Redesigning a minibinder against a PqqD family protein

A tyrosine on a strand of the target, able to offer both a flat ring and a hydroxyl group, marks a binding site otherwise rich in valine and isoleucine. The target is a PqqD family protein from Bacillota, possibly a single domain of it, and the binder has 89 residues. Every structure here is a prediction and every binding outcome is inferred from one, with nothing measured.

Target sequence: MQLKLKSDLILREVADQHVIVPVGKRVQEVTSIVYISSSAAYLWEYMKNNEFEIDDLVKMIVEHYDGVSEETARKDVEGYIKLLTDNYIIDDGRVRGSVYVRVPKK

Starting binder: SERLEKARRLARENFDSLLDFVAKKGIEDNFLFVIIDASTGELDTVSLDEVRRLLDENPDLKKRMKIDLKESGDKIYVFLQVPKEEDLQ

Computed backbone of the complex, before any changes:
Amino acid sequence: MQLKLKSDLILREVADQHVIVPVGKRVQEVTSIVYISSSAAYLWEYMKNNEFEIDDLVKMIVEHYDGVSEETARKDVEGYIKLLTDNYIIDDGRVRGSVYVRVPKK
Amino acid sequence: SERLEKARRLARENFDSLLDFVAKKGIEDNFLFVIIDASTGELDTVSLDEVRRLLDENPDLKKRMKIDLKESGDKIYVFLQVPKEEDLQ
């Protein structure tokens, strides 16, 4: 299944932390600042420019980091995608704090 | 943590109260104030005094800032997302 990141999200470093920061139109949406690990930041650079599958990211981790099993990499990647999904960073049509328009009954 | 939740409560009620709390308790070393450019995402780490000066010079800014507090390690990060300067009239 192909996945994609929302636009207008920037990866920055502050102190020794990696943070995902909204800009432009994304600032007006309810997207909070999200901290990620160094390995997640490595994946982010690919993910921001490509549609991807979980298997693509698992392969990247196993190939880039010595001594990481496919099983461990998959668990970590799945957790990372869950984090991004829960924070409304995955382009799946949802935004944090979305409000349905209500028609007043008066 | 307890400190994070207290800091969030103070920031929600009155951001000056958070700044006073940090200064009064002498815990500035555990807080990192970060100004975020809303158009570019550039980060600027600033001192408590710099934050106070910014707010003193721009008294309406507190109403327009987006404030997000996150704890990481032994630091509490106070992210201040500030509108573009052309919107500060």

The binder initially lays its strands against the target's Val14, Ile33 and Tyr35, with backbone hydrogen bonds to Arg12 and Gly24. Each variant is made from, and compared with, the best design so far, called the parent. Replaced residues are always the binder's, and the residues they touch are the target's.

The first variant has alanine in place of Lys70, a strand residue that rests against Tyr35. Computed binding goes down, and the complex can no longer be modelled reliably. Lysine's long hydrocarbon stem can cover an aromatic ring, which alanine's methyl group probably cannot reach.

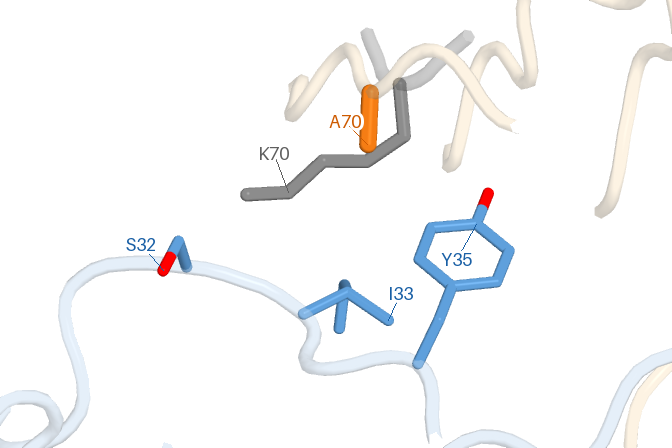
Alanine in place of Lys70 near Ser32, Ile33 and Tyr35, with the old side chain gray, the new one orange and target residues blue. Only one of the repeated predictions is pictured each time, with dashes for its possible hydrogen bonds; the text goes by what most predictions agree on, which may be fewer bonds.

Alanine in place of Lys70 is next paired with phenylalanine in place of Pro83, a loop residue with no lasting target contact. The pair is computed to be unfavorable, and the binder's placement is uncertain. Losing the lysine could be explanation enough.

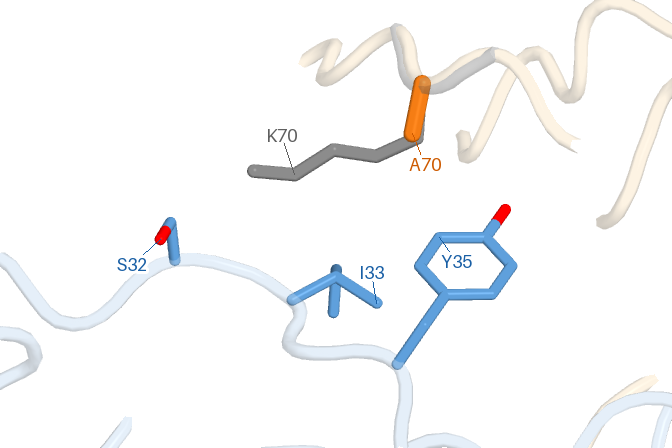
Alanine in place of Lys70 near Ile33 and Tyr35, with the variant overlaid on the parent's pose.

Another variant puts leucine in place of Lys70 and tyrosine in place of Phe79, whose ring lies on Val14, Ile33 and Tyr35 from the neighboring strand. Computed binding falls, without a dependable model of the complex. Both replacements alter the surface facing Tyr35, so their effects cannot be separated.

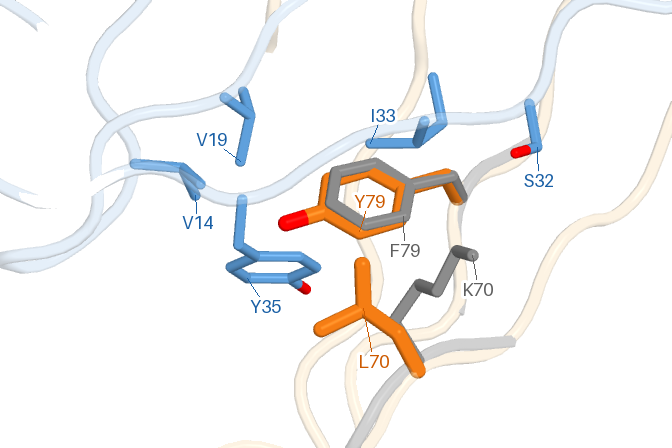
Leucine in place of Lys70 and tyrosine in place of Phe79 near Val14, Ile33 and Tyr35, overlaid on the parent's pose.

Leucine in place of Gly41 adds a side chain to a strand position whose backbone hydrogen bonds to Arg12. This is computed to be unfavorable, and no trustworthy arrangement emerges. Glycine fits tight spaces and allows unusual backbone angles, and either property might matter here.

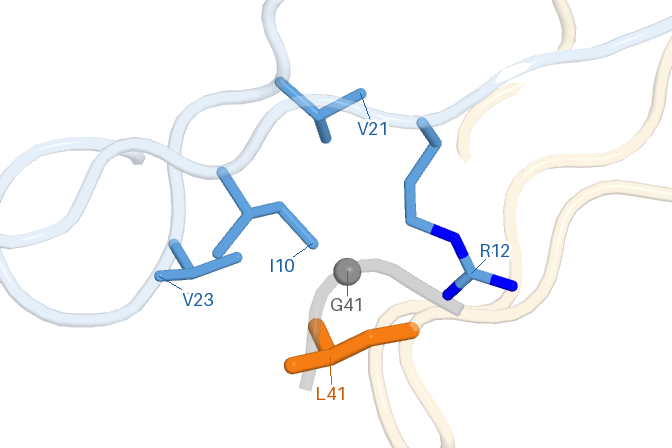
Leucine in place of Gly41 near Ile10, Arg12, Val21 and Val23.

Next come leucine in place of Thr40, a loop residue whose backbone also bonds to Arg12, and methionine in place of Lys70, against Tyr35. Computed binding goes down and the docking is doubtful. Methionine has much of lysine's length but no amino group, hinting that length is not enough, though the other replacement could be responsible.

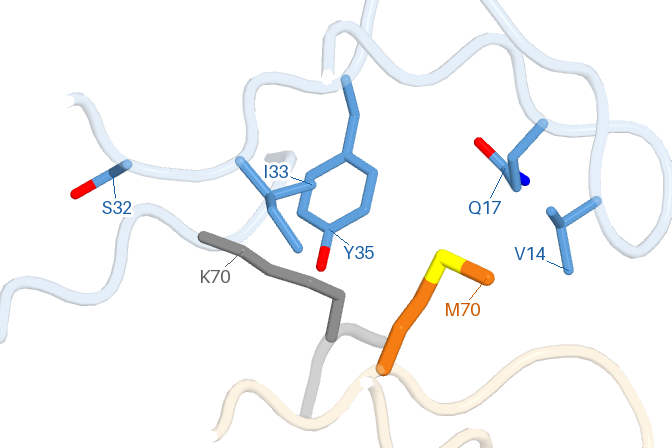
Methionine in place of Lys70 near Gln17, Ile33 and Tyr35.

Glutamine in place of Gly41, beside Arg12, comes with valine in place of Asp68, a strand residue that touches Ile33 and hydrogen bonds to its backbone. The combination is computed to be unfavorable, with the binder's position unresolved. Since a side chain at position 41 has already proved costly alone, little can be concluded about the valine.

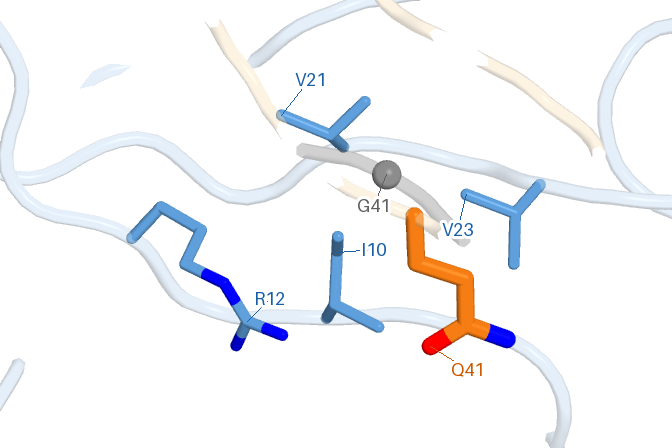
Glutamine in place of Gly41 near Ile10, Arg12 and Val23.

The next variant has isoleucine in place of Asp68, at Ile33, and phenylalanine in place of Gln81, a strand residue that only grazes Pro22 and Val27. Computed binding goes up sharply, and this becomes the parent. Ile68 lies along Val30, Thr31, Ser32 and Ile33, while Phe81 covers Val21, Pro22, Val27 and Ile33. The binder's Lys66 now meets Val27 and bonds to the backbone of Gln28, although its Tyr77 leaves Val14. Nonpolar side chains probably bury this greasy patch better than polar ones did, but the credit belongs to the pair.

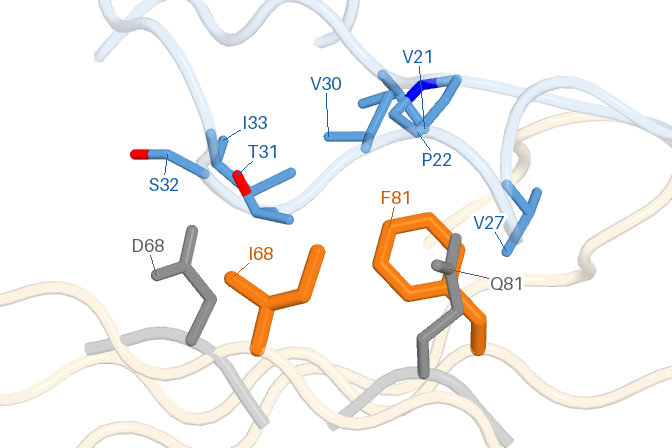
Isoleucine in place of Asp68 and phenylalanine in place of Gln81 near Val21, Pro22, Val27, Val30 and Ile33.

Glutamate then goes in place of Thr45, a strand residue that brushes Val14, and in place of Ile68, which spans Val30 to Ile33. The result is computed to be strongly unfavorable. Glu45 reaches Val14, but Glu68 keeps only Ser32. The binder's Lys66 loses its hold on Val27, Gln28 and Val30 and sits near the like charge of the target's Arg96. A carboxylate at position 68 is plausibly expensive to bury, though it was not tested alone.

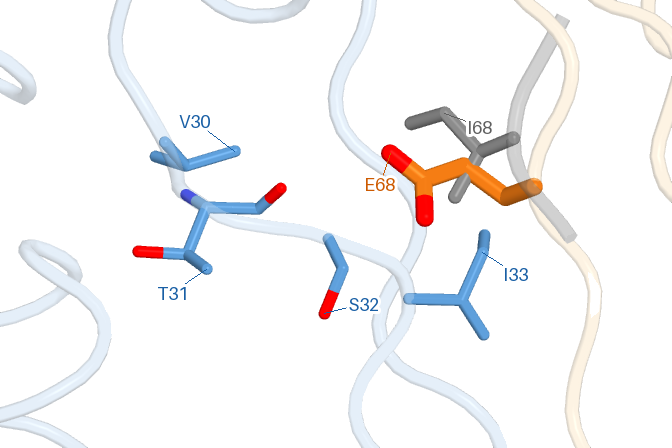
Glutamate in place of Ile68 near Val30, Thr31, Ser32 and Ile33.

Tyrosine in place of Phe79, now resting on Ile33 and Tyr35, is combined with phenylalanine in place of Pro83, which has no regular partner. Computed binding goes up, and both are carried forward. Tyr79 keeps the ring contacts and adds a hydrogen bond to Tyr35, and Phe83 settles against Val27 and Gln28. The binder's Tyr77 shifts from Tyr35 to Val14, its Val34 eases off Val14, and its Thr40 loses the bond to Arg12. Either new residue may supply the gain. Each appeared earlier in a variant lacking Lys70, a reminder that one replacement can mask another.

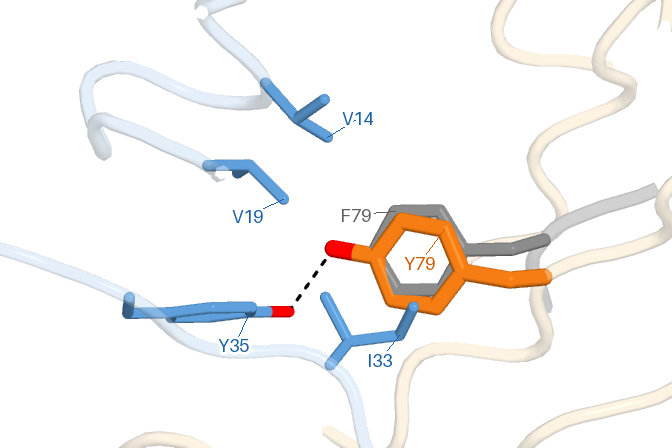
Tyrosine in place of Phe79 near Val14, Val19, Ile33 and Tyr35.

The following variant carries leucine in place of Val34, a strand residue just within reach of Val14, and tyrosine in place of Gly41, at Arg12. Computed binding drops steeply, and the predicted complex is too uncertain to read. A large ring could crowd the approach to Arg12, and the leucine may contribute.

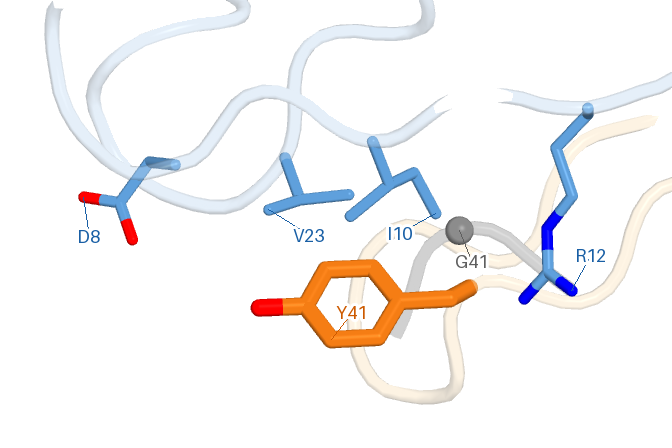
Tyrosine in place of Gly41 near Ile10, Arg12 and Val23, overlaid on the parent's pose.

On its strand, Lys66 touches Val27 and hydrogen bonds to the backbone of Val27, Gln28 and Val30. Tyrosine goes in place of Lys66, along with phenylalanine in place of Tyr77, a strand residue that contacts Val14 and Ala15 and bonds to Gln17. This is computed to be highly unfavorable. Tyr66 touches Val27 and Arg102, and Phe77 stays on Val14 and Ala15, but both positions lose their hydrogen bonds, and the binder's Phe83 leaves Gln28. Lysine's amino group can serve several backbone carbonyls at once, which tyrosine is unlikely to imitate.

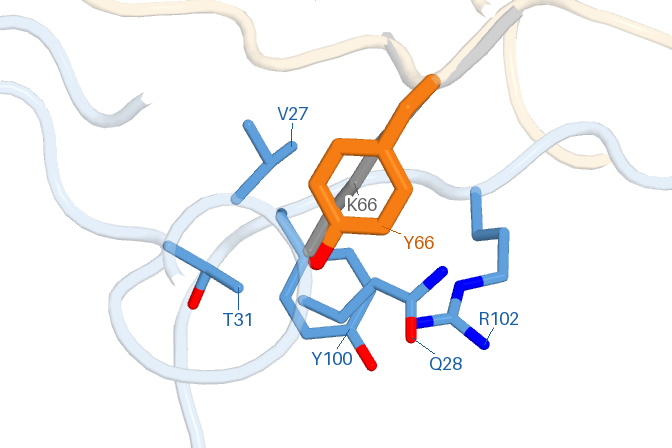
Tyrosine in place of Lys66 near Val27, Gln28 and Arg102, with the parent overlaid on the variant's pose.

Aspartate in place of Gly41, at Arg12, is tried with isoleucine in place of Phe83, which lies on Val27 and Gln28. Computed binding goes down by a wide margin. Asp41 meets Val23 and forms no salt bridge with Arg12, while Ile83 keeps only Val27. The binder's Asp87 gains a backbone bond to Gln28, but its Ala38 loses the one to Gly24. A side chain at position 41 may be pushing the nearby backbones apart.

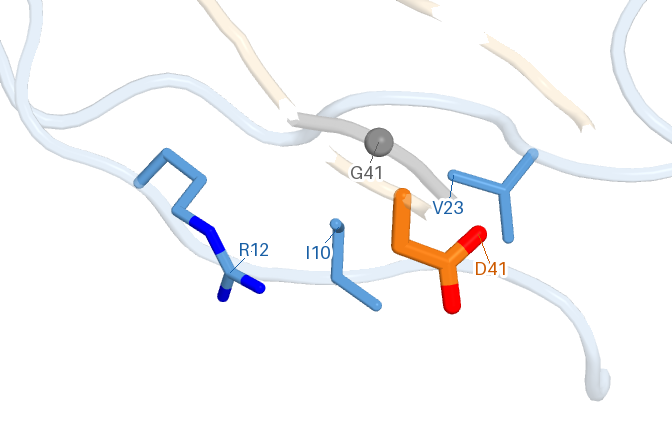
Aspartate in place of Gly41 near Ile10, Arg12 and Val23.

Serine in place of Ala23 alters a helix position with no persistent target contact. Computed binding is essentially unchanged, and the parent stays. The serine finds no partner either, and the binder's Phe81 touching Val21 again makes no evident difference.

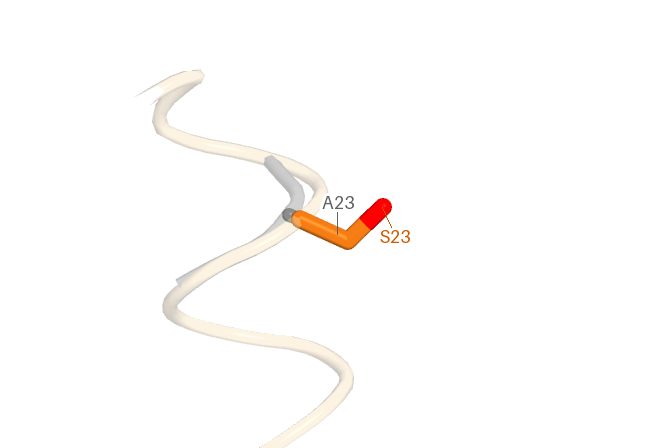
Serine in place of Ala23, with no target residue near enough to be drawn.

Tyrosine in place of Lys66, the partner of the Val27, Gln28 and Val30 backbone, now comes with leucine in place of Ile68, which lines Val30 to Ile33. Together they are computed to be very unfavorable. Tyr66 retains only Val27 and Leu68 only Ile33, and the binder's Phe83 again leaves Gln28. Isoleucine's branching may fit better than leucine's, but the lysine's lost hydrogen bonds are common to both tyrosine variants and could explain the drop.

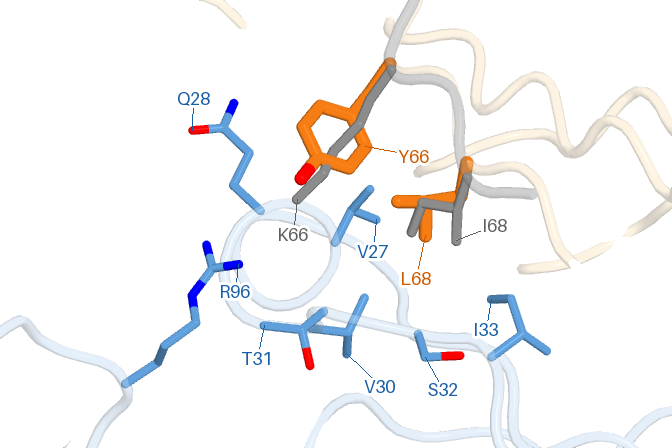
Tyrosine in place of Lys66 and leucine in place of Ile68 near Val27, Gln28, Val30 and Ile33.

Leucine in place of Val34, at the fringe of Val14, is then tested alone. Computed binding declines. Leu34 does lie against Val14, and the binder's Tyr79 and Phe81 gain Val19 and Val21 respectively, while its Ile36 loses Val21. These contacts do not clearly explain the result, though valine generally suits a strand better.

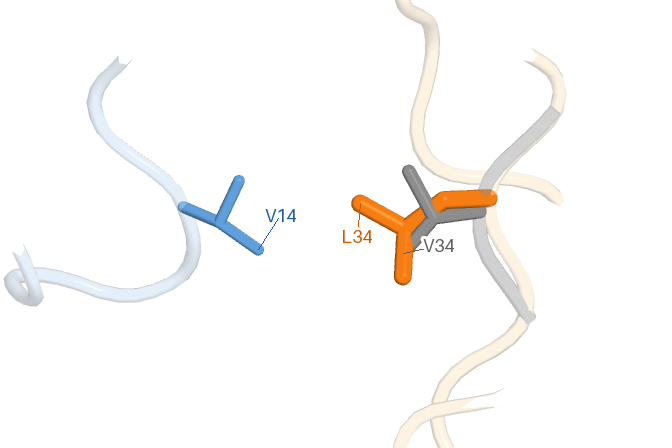
Leucine in place of Val34 near Val14.

Histidine in place of Tyr77 changes the ring that touches Val14 and Ala15 and bonds to Gln17. The replacement is computed to be favorable and enters the parent. His77 instead rests against Tyr35 and hydrogen bonds to it. The binder's Val34 and Tyr79 close on Val14, while its Ser72 largely releases Gln17 and Tyr35. The smaller polar ring appears to suit Tyr35 and may leave its neighbors room to settle.

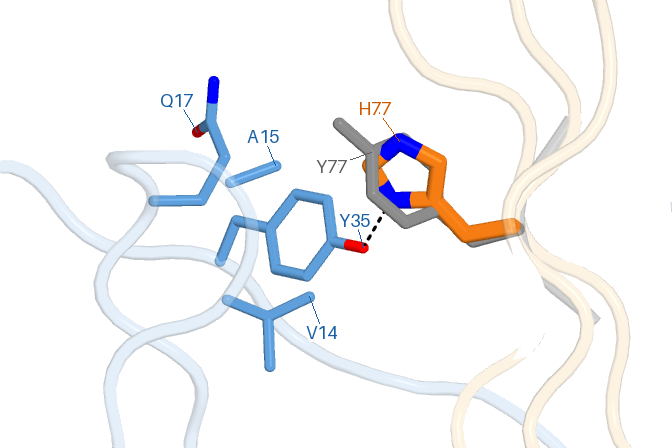
Histidine in place of Tyr77 near Val14, Ala15, Gln17 and Tyr35.

Glutamate goes in place of Arg8, a helix residue without a stable target contact, and in place of Ser72, a strand residue that skims Gln17 and Tyr35. The pair is computed to be about neutral and is not kept. Glu8 finds no partner, while Glu72 bonds to Gln17 and touches Tyr35. The binder's own Arg12 also comes near the target's Arg102, and that repulsion might offset any gain.

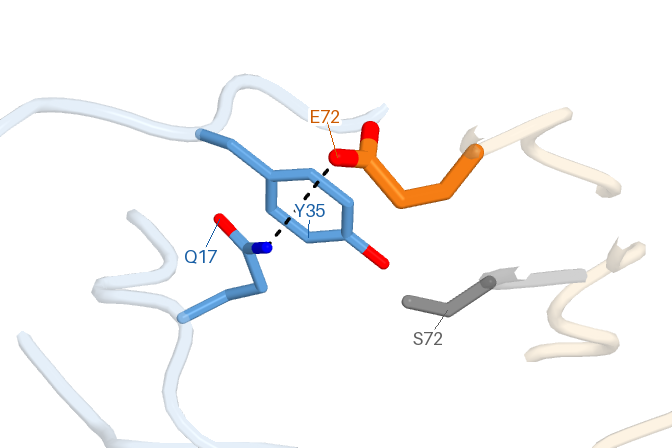
Glutamate in place of Ser72 near Gln17 and Tyr35.

Valine in place of Ile36, a strand residue against Val21, is paired with glutamine in place of Phe83, on Val27 and Gln28. Computed binding holds roughly level, and the parent stands. Val36 and Gln83 only lightly touch Val21 and Gln28 respectively, and the binder's Tyr79 leaves Val14. Its Thr40 regains the bond to Arg12 and its Leu43 reaches Val21, perhaps in compensation. The ring at position 83 thus seems dispensable in this setting.

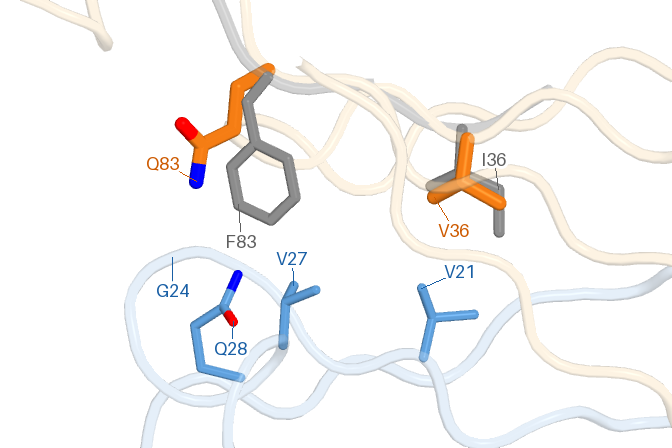
Valine in place of Ile36 and glutamine in place of Phe83 near Val21, Gly24, Val27 and Gln28.

The best design overall carries Ile68, His77, Tyr79, Phe81 and Phe83. Its interface is modelled with confidence, and its computed binding is far above that of the starting binder.

Final binder: SERLEKARRLARENFDSLLDFVAKKGIEDNFLFVIIDASTGELDTVSLDEVRRLLDENPDLKKRMKIILKESGDKIHVYLFVFKEEDLQ

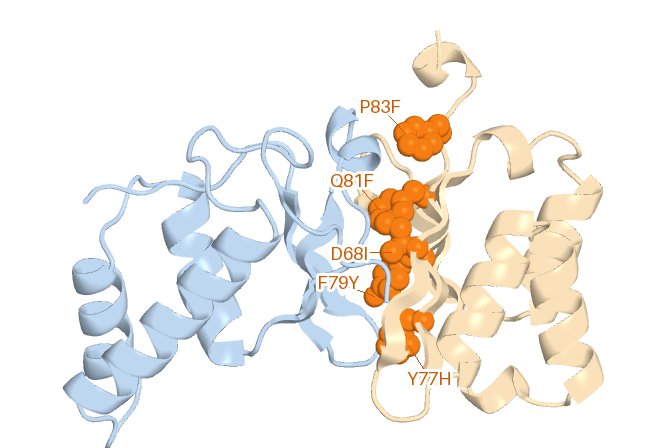
The whole final complex, with the target pale blue, the binder pale orange and side chains that differ from the start as orange spheres.

Against this target, the predictions favor nonpolar cover for the patch around Pro22, Val27, Val30 and Ile33, supplied jointly by the binder's Ile68 and Phe81. At the target's Tyr35 they favor side chains that can both lie against a ring and form hydrogen bonds: the binder's Lys70, which in the final model also bonds to the backbone of Ile33, along with His77 and Tyr79. They also favor lysine at binder position 66, for the target backbone around Gln28, and glycine at position 41, beside the target's Arg12.

Binder positions 36 and 83 look more tolerant, and changes at 8 and 23 show no benefit. The predictions disfavor every side chain tried at 41, every substitute tried for Lys66 or Lys70, leucine at 34, and glutamate or leucine at 68, although many of these were seen only alongside another replacement.